The target is ribosomal RNA large subunit methyltransferase H, a bacterial enzyme that methylates 23S ribosomal RNA. Its site combines helices and loops, with hydrophobic patches lying beside polar and charged groups.

Target sequence: MKLSVVAVGRVRDSAYRTLCDDYQRRLERLCRFSLTETRELRGRTPEQTPRLEAERLLPRLEGPGLNVAMDEGGRSLTSEGLAQWLEQLASRGTRELRLVVGGAYGLDAAVRKRCSDSLSLSPMTLPHELARTVLLEQLYRAHTILARLPYHHR

The starting design was a helical minibinder of 76 residues: GILDSLSKEEEILLFVHFMIYATNKGQDEKFAKYMAEYRKKNGKLDNKQFLKAIREYLKENPKEFEEFYKRYKEDR

Modelled complex:
Amino acid sequence: MKLSVVAVGRVRDSAYRTLCDDYQRRLERLCRFSLTETRELRGRTPEQTPRLEAERLLPRLEGPGLNVAMDEGGRSLTSEGLAQWLEQLASRGTRELRLVVGGAYGLDAAVRKRCSDSLSLSPMTLPHELARTVLLEQLYRAHTILARLPYHHR
Amino acid sequence: GILDSLSKEEEILLFVHFMIYATNKGQDEKFAKYMAEYRKKNGKLDNKQFLKAIREYLKENPKEFEEFYKRYKEDR
Repeated sequence: MKLSVVAVGRVRDSAYRTLCDDYQRRLERLCRFSLTETRELRGRTPEQTPRLEAERLLPRLEGPGLNVAMDEGGRSLTSEGLAQWLEQLASRGTRELRLVVGGAYGLDAAVRKRCSDSLSLSPMTLPHELARTVLLEQLYRAHTILARLPYHHR
Repeated sequence: GILDSLSKEEEILLFVHFMIYATNKGQDEKFAKYMAEYRKKNGKLDNKQFLKAIREYLKENPKEFEEFYKRYKEDR
């Protein structure tokens, strides 16, 4: 199964970029992984920004696979739960899992309609660079559980 | 203390692990309430303000920090 993160915006802060790059490299050694960053678009209002960002996101969500929205209102999983979920999707023959991450004002309804599920990184709204870092670490942690590597401690 | 001696990268990594630890233990409700109150007082938080809020929470909750930090040192 290919694992993809499709995220609005670049990580600009050097500390966050260093951490994100490290976890991305670690993920790429454990699974077929890709990260796609779409252009961050300055809209006129918080409501308009997600619509403009959706124009760049929607083409990336086409084709075989599963699209899942990353959203604070989504269902929460433990690290073990996330690992089990990824394994179940792979065992069912899922070709690609696409985790969709919005910008500062979230995901437009059109993007959410292309998603069959939603997951939460945290019960609170995270700043986007921190959210990116949390997501990549959680994905790496889940894969270490599946591979029985010494990283996750219960 | 430990929280005062960390580089920016180390602090971000520590806080990422703390948030995951809290979620995994089902103990994120107290932290979530704290952050909600912090956001109500300060508005939308940027990265710096968010990290500052977490740091203050852990300093004010040393037993919770100690329990988490023991786990954090073992995560590799």

All structures and outcomes here were computed, and none was measured experimentally.

Initially, binder helix 1 lay along the target's helices, helices 2 and 3 met its loop from P123 to P127, and helix 4 reached its C-terminal tail. Each design was made from, and compared with, the best one so far, called the reference.

## Design 1: R39S and L45R

R39S in helix 2 and L45R in the following loop left predicted binding about the same. Serine gave up the hydrogen bond to target T125, while the new arginine bonded to that residue's backbone. One contact may have compensated for the other, and neither change was kept.

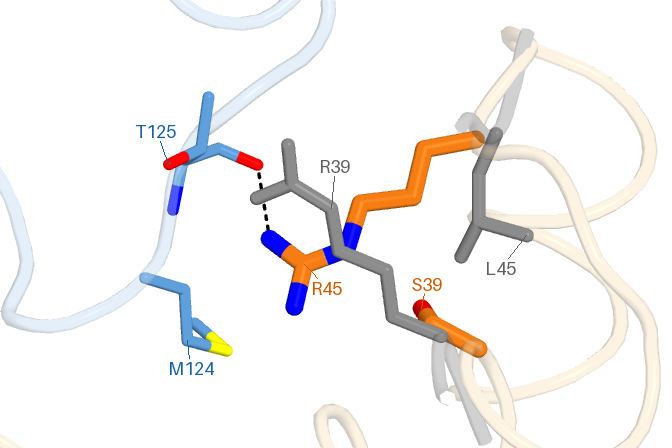
L45R and R39S near target M124 and T125, with old side chains gray, new ones orange and target residues blue. Throughout, dashed lines are the polar contacts of just the one model drawn; only those that persist from model to model count as bonds in the text.

## Design 2: K8E and A32D

Combining K8E in helix 1 with A32D in helix 2 was computed to be neutral. A salt bridge to target D13 became a close pairing of like charges, while contacts with target A15 and P123 persisted. The expected electrostatic penalty did not show, and the reference stood.

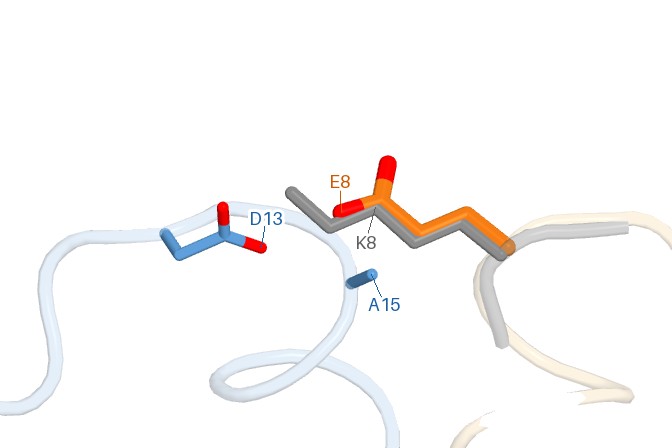
K8E beside target D13 and A15.

## Design 3: I12L

I12L in helix 1 was predicted to weaken binding. Leucine still lay against target Y16 and L19 and added A15, but binder H17 and D75 lost their polar links to target R141. The differently branched side chain may have shifted how the binder sat.

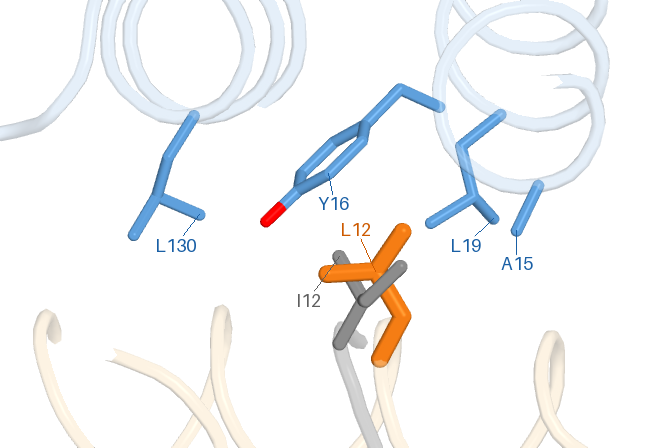
I12L among target A15, Y16, L19 and L130.

## Design 4: I20L and D75F

With I20L in helix 1 and D75F in helix 4, the modelled interaction got weaker. Isoleucine had touched target E137, Q138 and R141, whereas leucine reached only Q138. Phenylalanine rested against target H153 but could not reproduce aspartate's hydrogen bond there or its salt bridge to R141. Either change could have been responsible.

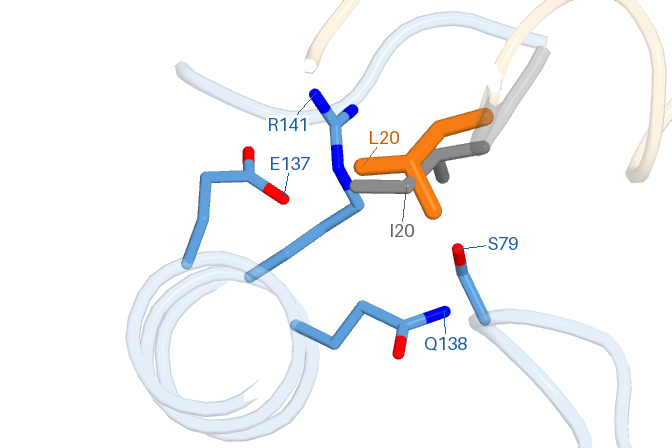
I20L with target S79, E137, Q138 and R141.

## Design 5: D46Q

D46Q, in the loop before helix 3, made no appreciable difference to predicted binding and was not retained. Both side chains only grazed target P127, so removing the charge probably disturbed little.

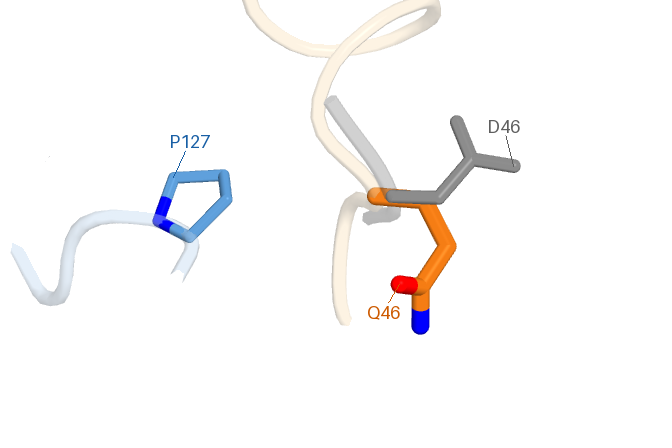
D46Q near target P127.

## Design 6: I12F and D75E

I12F in helix 1 and D75E in helix 4 brought a large predicted loss. Phenylalanine kept target Y16 and L19 and reached A15, while binder K8 and E9 lost A15 and the K8 salt bridge to target D13 disappeared. Glutamate preserved the bridge to target R141 but not the H153 backbone bond. Crowding by the ring is plausible, though it was not tested alone.

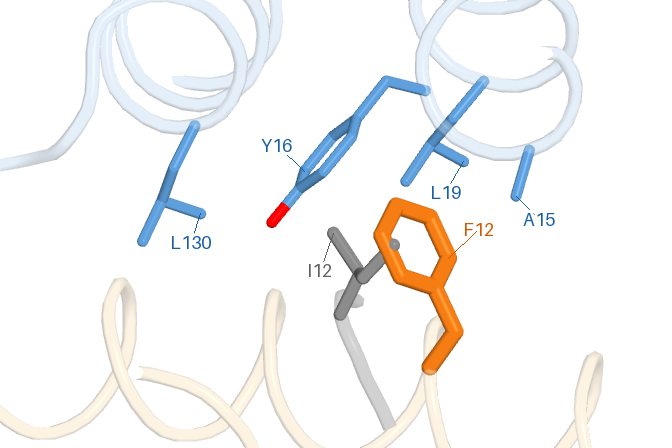
I12F among target A15, Y16, L19 and L130.

## Design 7: K44Q and F50M

The modelled interaction held steady with the loop change K44Q and F50M in helix 3, and neither was adopted. Lysine had been marginal to the interface. Methionine lost target M124 but still covered L126, P127 and L130, suggesting that a flexible hydrophobic chain could stand in for the ring.

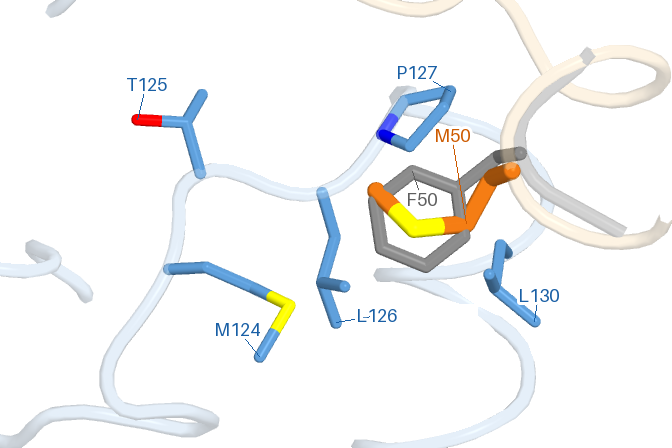
F50M with target M124, L126, P127 and L130.

## Design 8: V16H and N47W

V16H in helix 1 together with N47W in helix 3 was computed to be strongly unfavorable. Histidine traded target E137 for L19, and tryptophan gave up the hydrogen bond to target E129 while lying against D13 and Y16. Binder K8, E9 and I12 also lost contacts, so the added bulk at either position may have displaced helix 1.

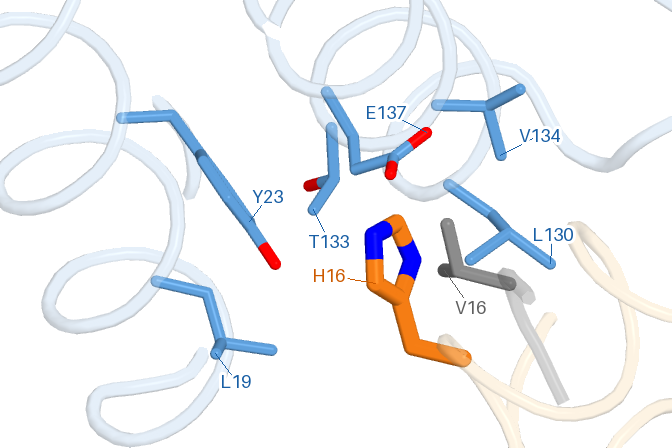
V16H among target L19, T133, V134 and E137.

## Design 9: V16A and E74D

Shortening side chains in helices 1 and 4 through V16A and E74D was predicted to impair binding. Valine had fitted against target T133, V134 and E137, but alanine scarcely reached V134. Aspartate lost target H153, and binder M19, I20 and R39 shed contacts too. An underfilled interface is a likely explanation.

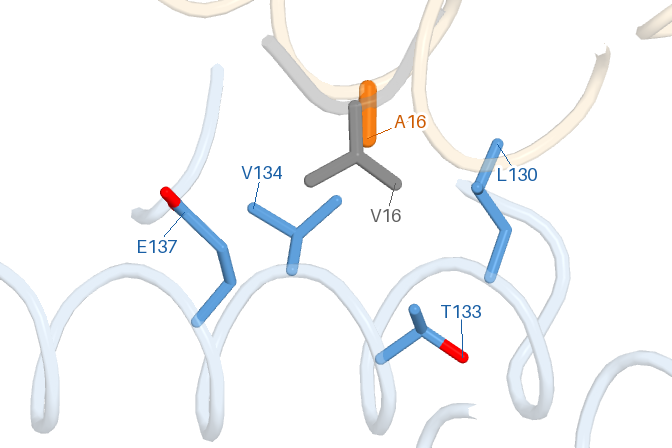
V16A facing target L130, T133, V134 and E137.

## Design 10: I20L and F50W

A predicted loss followed I20L in helix 1 and F50W in helix 3. Leucine again retained only target Q138, and tryptophan lost target M124. Binder N24 also lost its bond to the target S79 backbone. The resemblance to design 4 cast suspicion on I20L without isolating it.

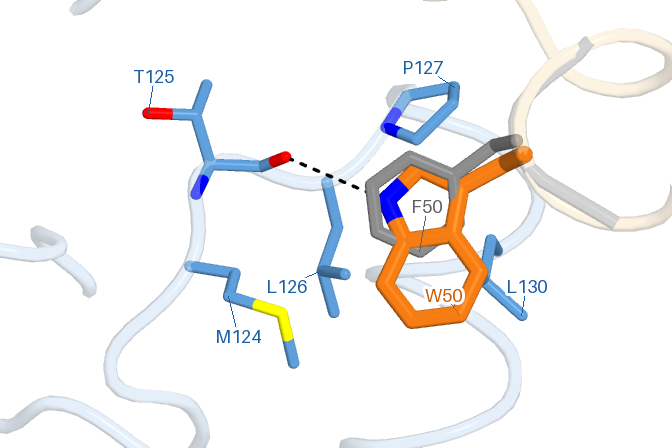
F50W with target M124, L126, P127 and L130.

## Design 11: L13F and D75P

L13F in helix 1 and D75P in helix 4 were computed to be unfavorable. Phenylalanine met target L19 instead of Y23, and binder H17 lost its hydrogen bond to target Y151. Proline abandoned the links to target R141 and H153 and may also have disturbed the helix end.

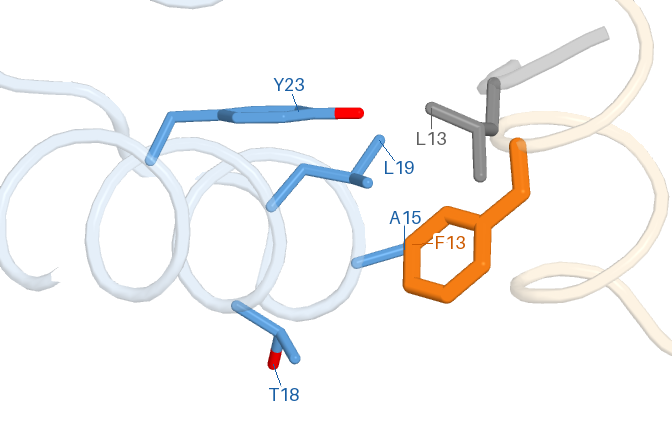
L13F near target A15, T18, L19 and Y23.

## Design 12: I20E

I20E in helix 1 left the modelled interaction about as strong, so isoleucine stayed. Glutamate lost target E137 and Q138 but formed a hydrogen bond to S79 and a salt bridge to R141. These polar contacts may have offset the lost packing.

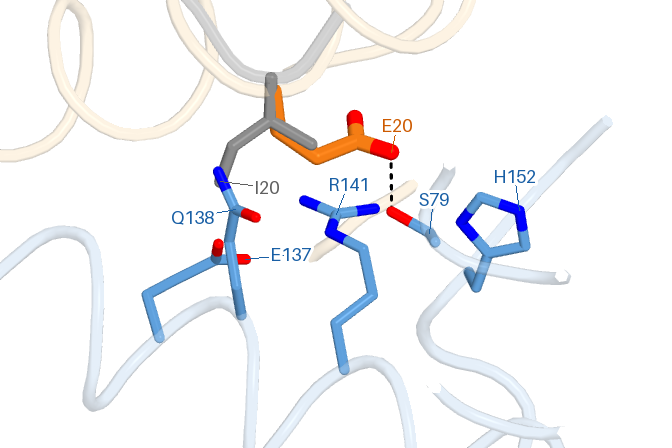
I20E with target S79, E137, Q138 and R141.

## Design 13: R39L and N47R

R39L in helix 2 with N47R in helix 3 was predicted to weaken binding. Leucine exchanged the hydrogen bond to target T125 for contact with M124, and binder I20 lost target E137. The new arginine stayed against target Y16 and formed a salt bridge with E129, so the contacts offered no clear culprit.

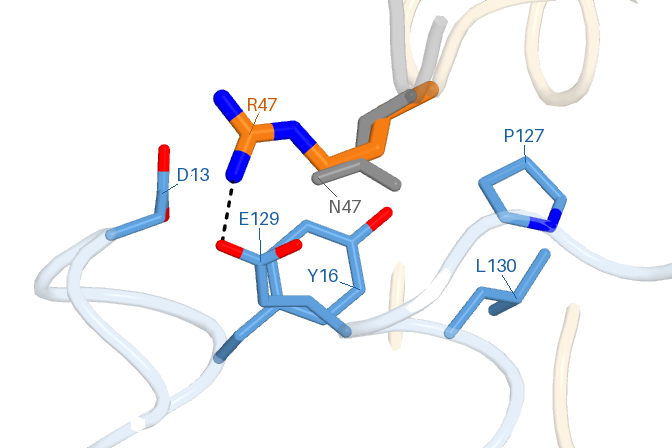
N47R near target D13, Y16, P127 and E129.

## Design 14: F31R and R76L

Predicted binding was essentially unchanged by F31R in helix 2 and R76L at the C-terminus, and both were dropped. The new arginine still touched target M124, perhaps through its aliphatic stem. Leucine gave up only a glancing approach to target P150 and Y151.

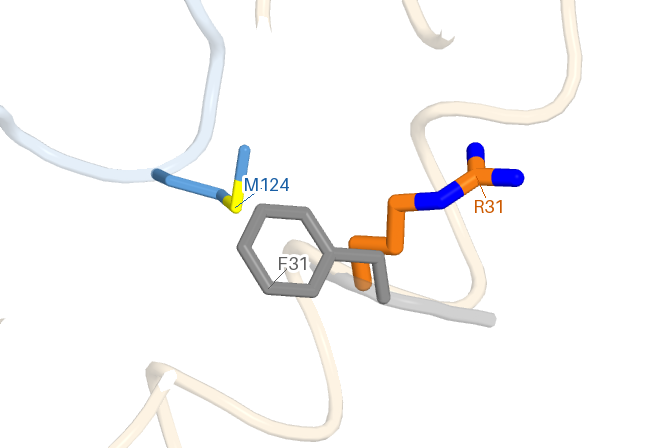
F31R beside target M124.

## Design 15: N47E

N47E in helix 3 was predicted to strengthen binding. Asparagine had touched target Y16 and hydrogen-bonded to E129, whereas glutamate both touched and hydrogen-bonded to Y16. A carboxylate is a good acceptor for a tyrosine hydroxyl, which may explain the gain despite the acidic E129 nearby. This design replaced the starting one as the reference.

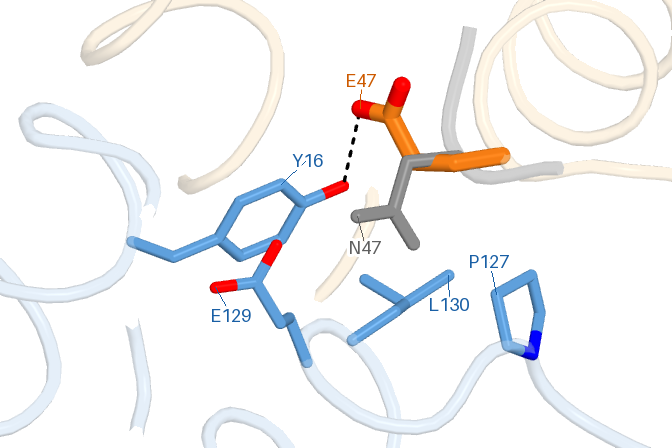
N47E with target Y16, P127, E129 and L130.

## Design 16: T23K and F31L

Adding T23K in helix 1 and F31L in helix 2 gave a predicted gain. Threonine had hardly reached the target, but lysine hydrogen-bonded to the backbone of target L77, S120 and L121, whose carbonyl oxygens suit an ammonium group. Leucine maintained contact with target M124, while binder D75 lost its links to target R141 and the H153 backbone. Lysine's bonds offer a possible explanation, but the changes were not separated. Both joined N47E in the reference.

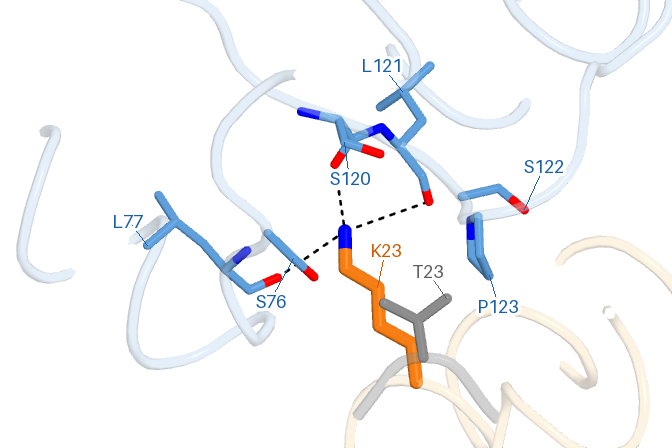
T23K among target L77, S120, L121 and P123.

## Design 17: K23R and E74K

K23R in helix 1 and E74K in helix 4 were computed to be neutral, leaving the reference in place. Arginine kept the backbone bonds to target S120 and L121, lost that to L77, and leaned against L121 and S122. The new lysine only brushed target H153, where glutamate had made no lasting contact.

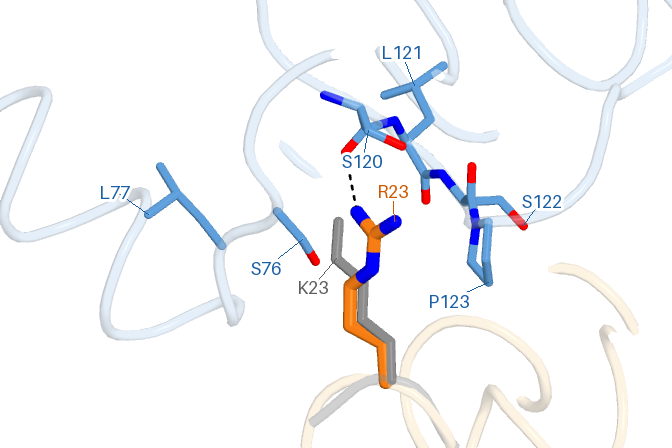
K23R among target L77, S120, L121 and S122.

## Design 18: V16T and D75S

V16T in helix 1 and D75S in helix 4 produced neither a predicted gain nor a loss, and were not kept. Threonine, close to valine in shape, retained target V134 and E137 but lost T133. Serine gave up the hydrogen bond to target H153 with little apparent cost.

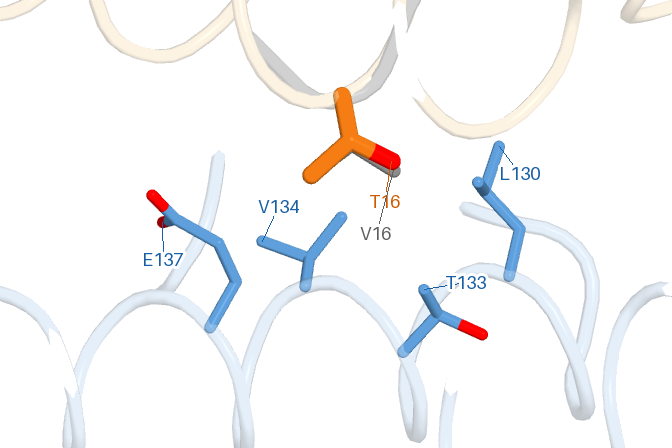
V16T facing target L130, T133, V134 and E137.

## The resulting binder and the target's preferences

Design 16 was the best overall, carrying T23K, F31L and N47E for a large predicted gain over the start.

Final sequence: GILDSLSKEEEILLFVHFMIYAKNKGQDEKLAKYMAEYRKKNGKLDEKQFLKAIREYLKENPKEFEEFYKRYKEDR

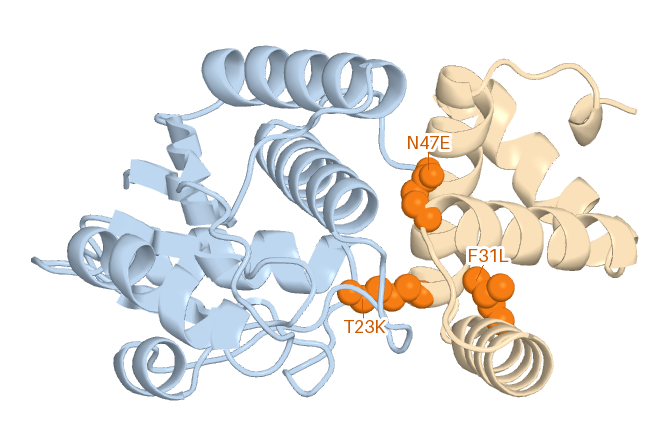
The final complex, with the target pale blue, the binder pale orange and side chains that differ from the start as orange spheres.

The predictions favored a closely fitted helix 1, with binder I12 against target Y16 and L19, and binder L13 against target L19 and Y23. Position 16 suited a small beta-branched side chain, valine or threonine, beside target V134. Position 20 accepted isoleucine or glutamate, both of which reached target R141. Binder M19, L31, M35 and F50 covered the hydrophobic patch around target M124 and L130, with methionine tolerated at 50 and varied side chains at 31.

Around this core, the models favored well-placed hydrogen bonds: glutamate at binder position 47 for target Y16, and lysine or arginine at 23 for the target backbone near S120 and L121. Binder H17 bonded to target Y23, R141 and Y151, and binder N24 to target S79, although neither was varied. Salt bridges were a poor guide, since designs that lost one could hold level or improve.

The predictions argued most directly against leucine at binder position 12. They also disfavored designs with phenylalanine at 12 or 13, histidine or alanine at 16, leucine at 20, or tryptophan or arginine at 47, though each of these came with a second change that may share the blame.